Side-chain chemistry of a minibinder against a Pseudomonas Sel1 repeat protein

A surface that mixes acidic, neutral polar and hydrophobic side chains poses a problem of balance: a binder must cover the greasy patches while compensating polar groups for the water they lose. The site considered here, on the helices and loops of a Sel1 repeat family protein from Pseudomonas, is such a surface, and the binder is a 91-residue miniprotein. None of these binders has been made or assayed; structures and outcomes alike are computed.

Target sequence: MDDDVIIAKAQELLDSGSAREAHLLIQPLLNASQPDALFLYSTYSVDRNESNEEFERRSIALLTKASTLGHAGATFVLTGYYDSGDMVLMDKPYVAQLCKRAADGGHITAKLIHGLDLFYGANGIRQEKAMGRRLVEEAAQDGVDGALERLQELDSR

Starting binder: GVRYRVVTVWKYNDGTVQVRLALNLTADEQEKLTEEGVVEKKLKEIKPVKSSRVSIGSPGFVILIFVFEGELKDTKDVVDEVIKGVNEIVA

Co-folded model of the target and the binder:
Amino acid sequence: MDDDVIIAKAQELLDSGSAREAHLLIQPLLNASQPDALFLYSTYSVDRNESNEEFERRSIALLTKASTLGHAGATFVLTGYYDSGDMVLMDKPYVAQLCKRAADGGHITAKLIHGLDLFYGANGIRQEKAMGRRLVEEAAQDGVDGALERLQELDSR
Amino acid sequence: GVRYRVVTVWKYNDGTVQVRLALNLTADEQEKLTEEGVVEKKLKEIKPVKSSRVSIGSPGFVILIFVFEGELKDTKDVVDEVIKGVNEIVA
């Protein structure tokens, strides 16, 4: 069975409250460190002895591993952790690096955000208004909701 | 209404779910939404919501994080209520 099919079925099981069945279904993918499975396992806990704090630490570890393996979605989620300092030491410049990596890995929302960072010179990114605008325009072409409205706002500045 | 995307949905063992939303906002909307205490006060009115906070990622974008009591299948309905509250704040 294709990994994508297995992951989609596991997600459906999670959505319906069958987390233990979902966990069993993806176990071989987890054993193989398949990045989509690592990302999925970062989102749920099935062990009654796992505290909320233990779950969150494992989640960040799994997200980090999936990100290291090139998972753009996991990379984008990590941006939120380092931006807020939730469970990790806040690191705004690292947020921008992660966002760029997620954008380079195909995360279209990350492309919009990285473009905004470039346009405004935010989060430790050197301001490059033209390049930033170009990335926001590309995000609009990729279908990111609200990107066209963001372009209009950038053009009024 | 504000544009958003669900970033993560996490099911905890204690009967709660954490949701992270990426909100695409104008500069004016971002200013209104990030006023201290505004989001938490508003979302407190939504019965299953237990806590919330905002994290500012870049100009025009915030991450809204909230926790609600319920199951993963309830997430869409709760997100709809949360976004309704966000729209009232930024209106």

1. Problem: Arg5, on the binder's first strand, hydrogen-bonds to target Thr109. What does reversing its charge with Arg5Glu do? Solution: The mutant is a far better predicted binder, and Glu5 is kept. Glutamate also bonds to Thr109, while binder Phe61 gains contact with target Leu116. These modest changes do not explain so large an effect.

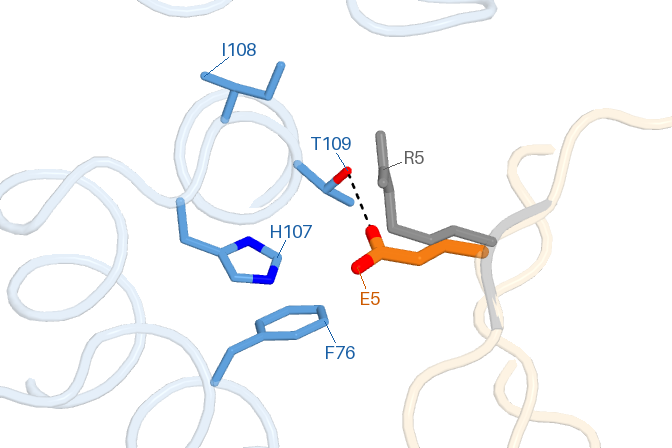
Arg5Glu near target Phe76, His107 and Thr109, with the old side chain in gray, the new one in orange and target residues in blue. Here and below, any dashes link polar atoms that lie close in one sampled model; the text goes by what most predictions agree on, which may be fewer bonds.

2. Problem: Val7, on the same strand, touches target Phe76 and Val77. How does Val7Tyr compare with the best design so far? Solution: Predicted binding is essentially unchanged, so valine stays. Tyrosine meets target Phe76 and Gly80 and hydrogen-bonds to Thr79, but leaves Val77, and binder Gly57 loses its backbone bond to target Asn123. Gains and losses may cancel.

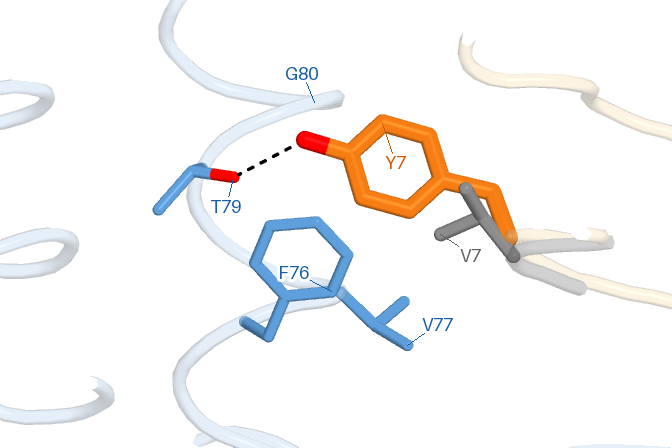
Val7Tyr with target Phe76, Val77, Thr79 and Gly80.

3. Problem: The binder's next residue, Thr8, rests against target Val77. What follows from Thr8Trp? Solution: This mutant underperforms in silico and is set aside. The indole reaches target Phe39, Ser42, Thr43 and Leu63 as well as Val77, while binder Tyr12 loses its packing against target Glu56. The rigid ring may be accommodated at the neighboring loop's expense.

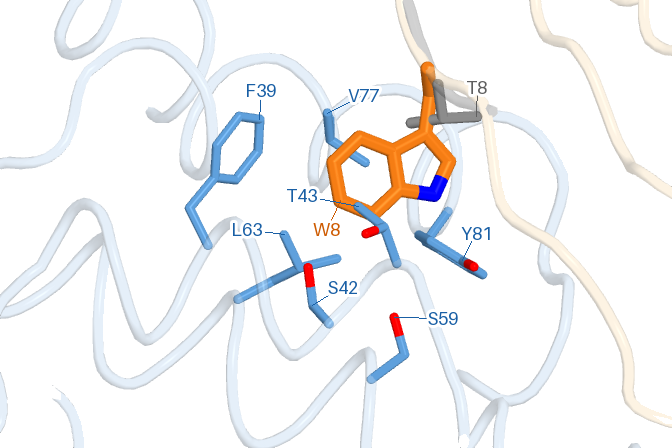
Thr8Trp among target Phe39, Ser42, Thr43, Leu63 and Val77.

4. Problem: Ala22, on the binder's second strand, has no lasting contact with the target. Does Ala22Leu matter? Solution: The substitution is predicted to be beneficial and is carried forward. Leucine reaches target Phe76, probably burying a hydrophobic surface that alanine is too short to cover. Elsewhere, binder Asn13 settles against target Ser45, while binder Gly57 and Phe61 lose contact with target Asn123 and Thr109, respectively.

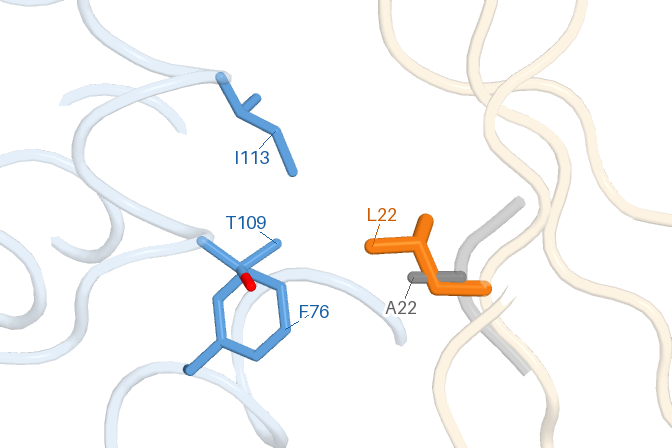
Ala22Leu beside target Phe76, Thr109 and Ile113.

5. Problem: Binder loop residue Lys11 lies against target Tyr44 and forms backbone-to-backbone hydrogen bonds with Thr43 and Ser45. How does Lys11Ile fare? Solution: It is predicted to be neutral, and lysine remains. Isoleucine preserves all these contacts, which suggests that the position works mainly through its backbone.

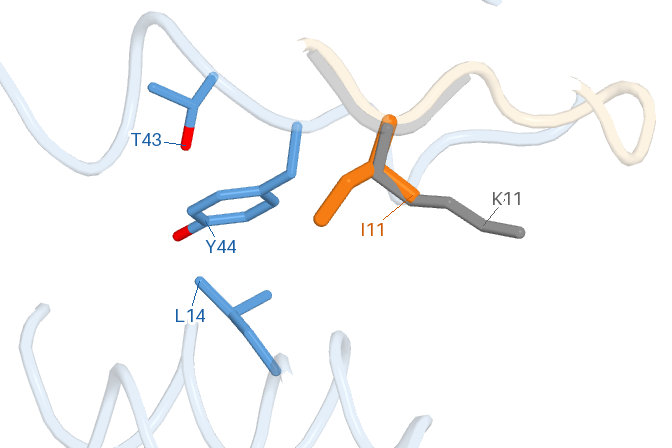
Lys11Ile with target Leu14, Thr43 and Tyr44.

6. Problem: Leu72, in the binder's third helix, touches target Leu14 and Asp15. What is the effect of Leu72Thr? Solution: The mutant performs about equally in silico and is not adopted. Threonine retains only Asp15. Binder Arg3 loses its salt bridges to target Asp145 and Glu149, and binder Arg20 its hydrogen bond to target Tyr81, while binder Trp10 gains target Met87. Covering Leu14 appears dispensable.

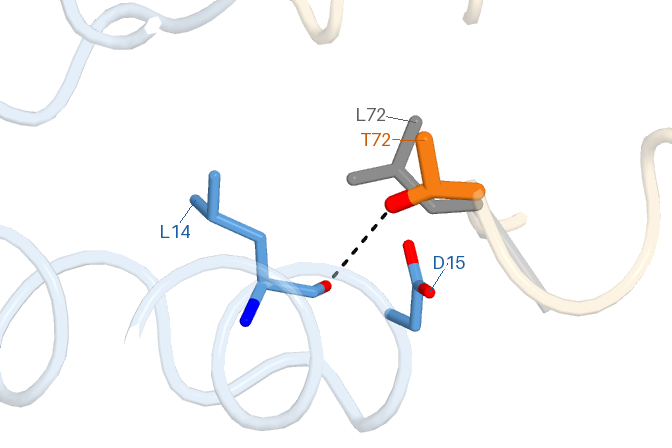
Leu72Thr next to target Leu14 and Asp15.

7. Problem: Arg20, on the binder's second strand, forms a salt bridge with target Asp86 and both touches and hydrogen-bonds to Tyr81. What happens with Arg20Phe? Solution: Predicted binding stays about the same, so arginine is retained. The ring lies over target Gly80, binder Ile63 meets target Asp83, and binder Trp10 parts from target Glu56 and Ser59. New packing may offset the lost polar interactions.

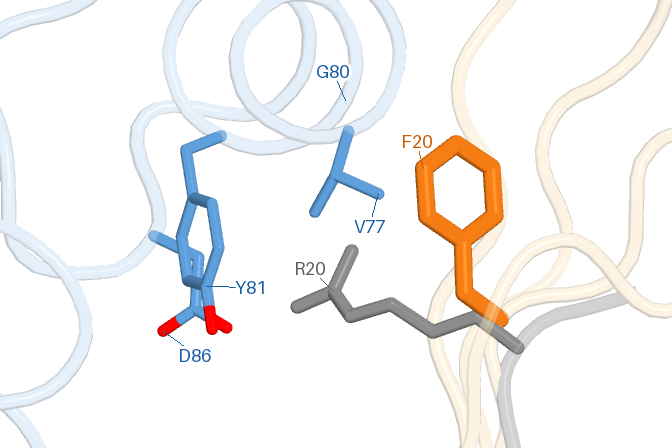
Arg20Phe with target Val77, Gly80, Tyr81 and Asp86.

8. Problem: Binder Thr8 still touches target Val77. What does Thr8Met do? Solution: The mutant is expected to bind about as well, and threonine stays. Methionine adds target Phe39, Ser42 and Thr43, but binder Trp10 rearranges its contacts and binder Lys11 loses its backbone bond to target Ser45. A flexible chain may fit here more easily than tryptophan, though neither profits from the extra reach.

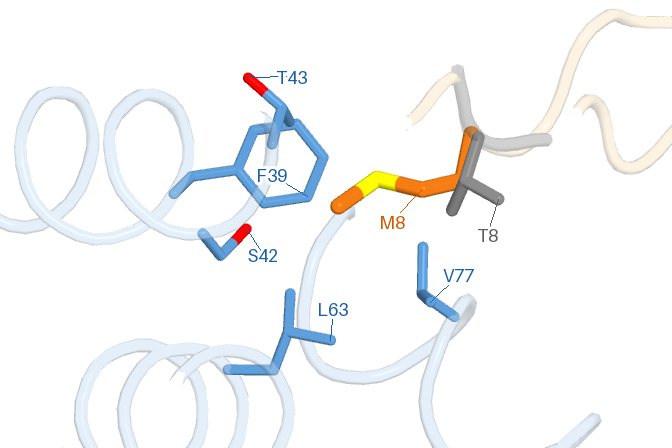
Thr8Met among target Phe39, Ser42, Thr43 and Val77.

9. Problem: Gly60, in a binder loop, hydrogen-bonds through its backbone to target Arg150. How does Gly60Trp compare? Solution: The substitution is predicted to be neutral and is left out. Tryptophan keeps that bond, touches target Leu116, Tyr120 and Ala122, and bonds to Asp117. New backbone bonds form elsewhere, but binder Ser58 loses its bonds to target Asp117 and Asn123, and binder Arg3 its salt bridge to target Asp145. The ring seems to trade one set of interactions for another.

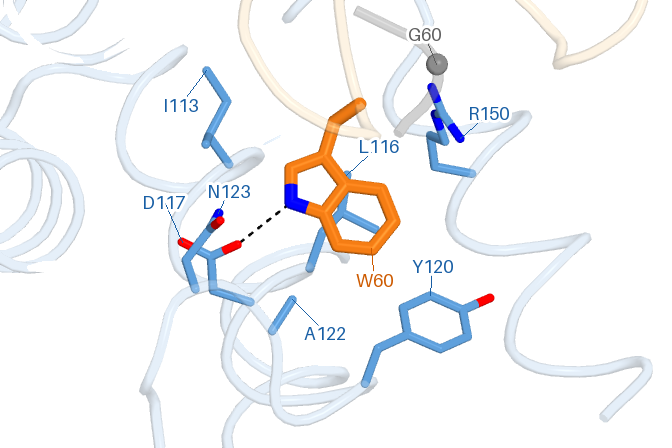
Gly60Trp with target Leu116, Asp117, Tyr120, Ala122 and Arg150.

10. Problem: Binder Leu22 sits against target Phe76. What comes of Leu22Tyr? Solution: The mutant is a poorer predicted binder, so leucine remains. Tyrosine touches target Phe76 and Ile113 and hydrogen-bonds to Thr79 and the Gly80 backbone, while binder Asn13 loses its packing against target Ser45. The new bonds may not repay the cost of fitting a larger ring and stripping water from its hydroxyl.

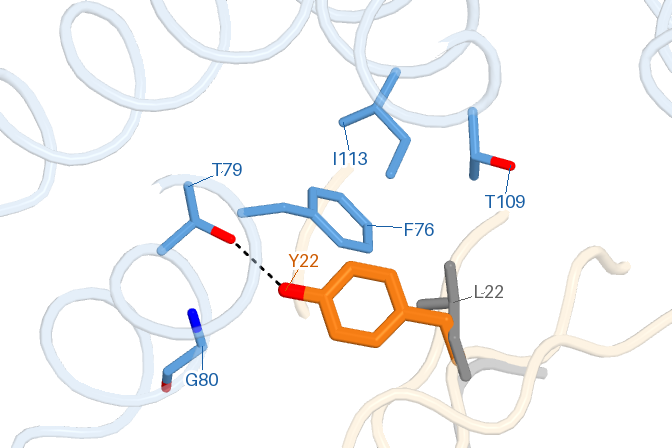
Leu22Tyr beside target Phe76, Thr79, Gly80 and Ile113.

11. Problem: Phe61, on the binder's fourth strand, covers target Leu112, Ile113 and Leu116. Does Phe61Ile make a difference? Solution: Predicted binding is about unchanged, and phenylalanine stays. Isoleucine holds Ile113 and Leu116, which apparently suffices, although binder Arg3 loses its salt bridge to target Asp145 and binder Val7 leaves target Val77.

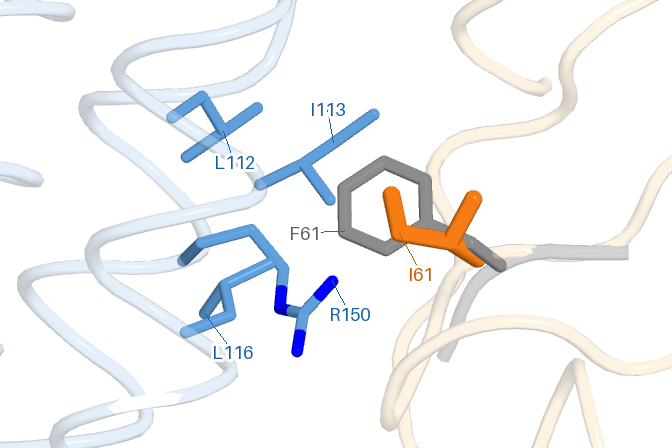
Phe61Ile against target Leu112, Ile113 and Leu116.

12. Problem: Asn24, on the binder's second strand, hydrogen-bonds to target Arg150 and the Asp145 backbone. What does Asn24Arg bring? Solution: Predicted binding is reduced, and asparagine is kept. Arginine only grazes target Leu112 and Asp145, and binder Gly60 loses its backbone bond to Arg150. A short amide can both donate and accept hydrogen bonds, whereas a long cation probably fits poorly beside the target's own arginine.

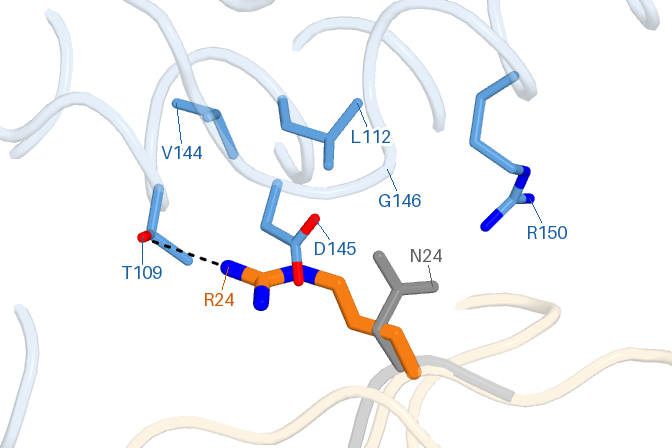
Asn24Arg with target Leu112, Asp145 and Arg150.

13. Problem: Binder loop residue Asn13 touches target Ser45 and hydrogen-bonds to it and to the backbones of Asp47 and Glu50. How does Asn13Glu fare? Solution: The mutant is expected to be a weaker binder and is dropped. Glutamate touches target Ser45 and Val46 without those bonds, and binder Arg20 loses its bond to target Tyr81. A likely cause is that a carboxylate cannot donate hydrogen bonds and is unwelcome near acidic residues.

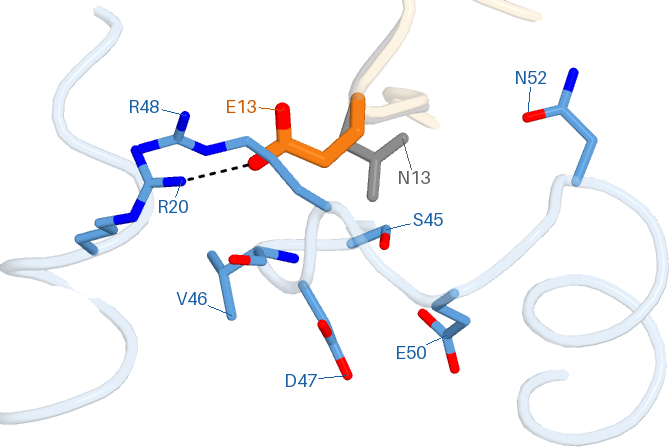
Asn13Glu beside target Ser45, Val46, Asp47 and Glu50.

14. Problem: Trp10, in the same binder loop, contacts target Thr43, Phe55, Glu56, Ser59 and Tyr81. What is the result of Trp10Pro? Solution: It outperforms the best design so far in silico and is carried forward. Proline touches only Phe55. Binder Arg20 exchanges its hydrogen bond to Tyr81 for bonds to target Ser84 and the Gly80 backbone, and target Ser45 loses some contact with binder Lys11 and Asn13. The contacts do not explain the gain; proline may stiffen the loop in a suitable shape.

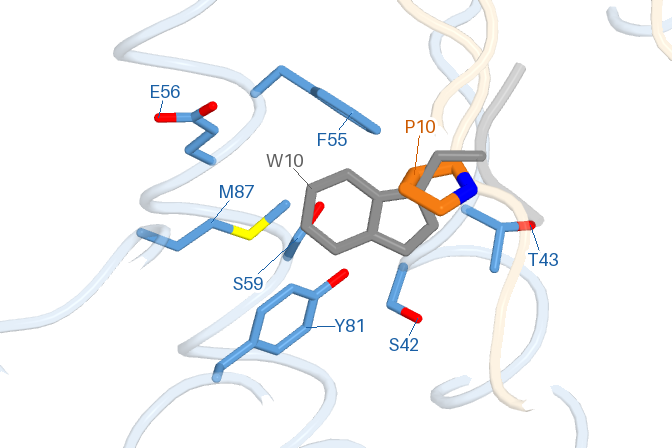
Trp10Pro with target Thr43, Phe55, Glu56, Ser59 and Tyr81.

15. Problem: Binder Asn13 still bonds to target Ser45 and the Asp47 and Glu50 backbones. What does Asn13Arg do? Solution: The substitution is predicted to be strongly deleterious, so asparagine stays. Arginine bonds to target Asn52 and the Glu50 backbone and lies along Ser45, Ser51 and Phe55, but the bonds to Ser45 and Asp47 vanish. Among other shifts, binder Lys11 replaces Pro10 against target Phe55. Since either charge is disfavored, the fit of the small amide probably matters most.

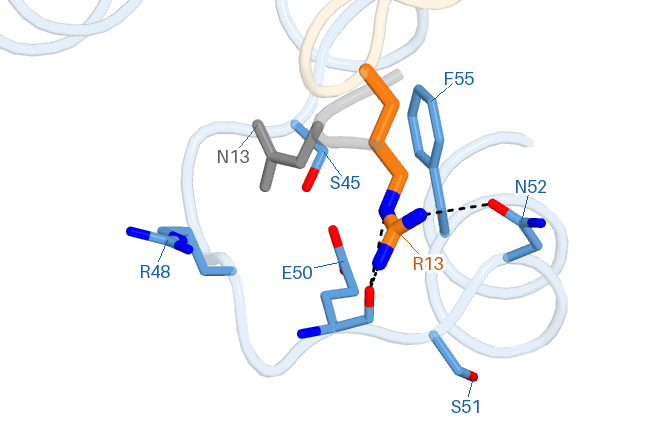
Asn13Arg, with the old binder overlaid on the new pose, near target Ser45, Glu50, Ser51, Asn52 and Phe55.

16. Problem: Binder Arg20 now touches target Tyr81, bonds to Ser84 and the Gly80 backbone, and pairs with Asp86. How does Arg20Met compare? Solution: Predicted binding is improved, and Met20 is kept. Methionine lies against Gly80 and Tyr81, and binder Thr8 and Gln18 also engage that tyrosine. Binder Pro10 gains target Thr43, while binder Glu5 loses its packing against target Thr109. A flexible nonpolar chain may follow this surface better than arginine or a rigid ring, although phenylalanine was tried only with Trp10 present.

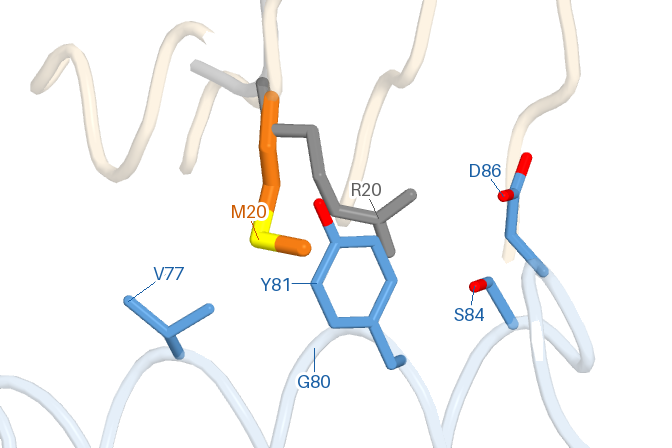
Arg20Met with target Gly80, Tyr81, Ser84 and Asp86.

The best design overall combines Arg5Glu, Trp10Pro, Arg20Met and Ala22Leu. It is a far better predicted binder than the start, and its interface is modelled with confidence.

Final binder: GVRYEVVTVPKYNDGTVQVMLLLNLTADEQEKLTEEGVVEKKLKEIKPVKSSRVSIGSPGFVILIFVFEGELKDTKDVVDEVIKGVNEIVA

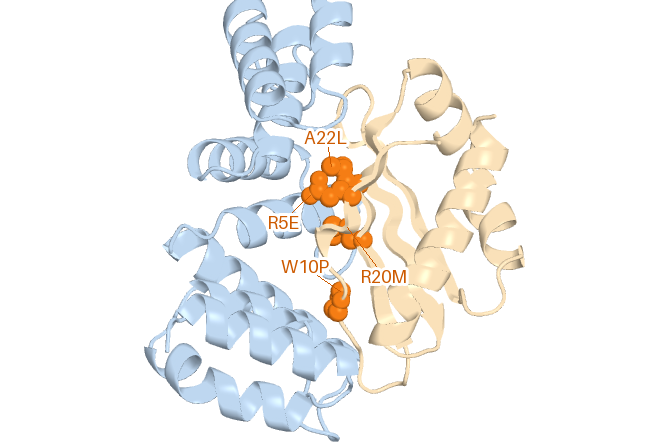
The final complex, with the target in pale blue, the binder in pale orange and side chains that differ from the start as orange spheres.

Against the target helix bearing Phe76, Gly80 and Tyr81, the predictions favor medium-sized nonpolar side chains: methionine at binder position 20 and leucine at 22, supported by Val7 and Thr8. Either phenylalanine or isoleucine at binder position 61 serves to cover target Ile113 and Leu116. Glutamate is strongly preferred to arginine at binder position 5, and proline is preferred to tryptophan at 10, though the reasons are uncertain.

Where the target's loops offer backbone groups, the predictions favor short amides: binder Asn13 against target Asp47 and Glu50, and binder Asn24 against target Asp145 and nearby Arg150. They argue against long charged replacements for these asparagines, against tryptophan at binder position 8 and tyrosine at 22, and against assuming that a side chain is better because it touches more of the target.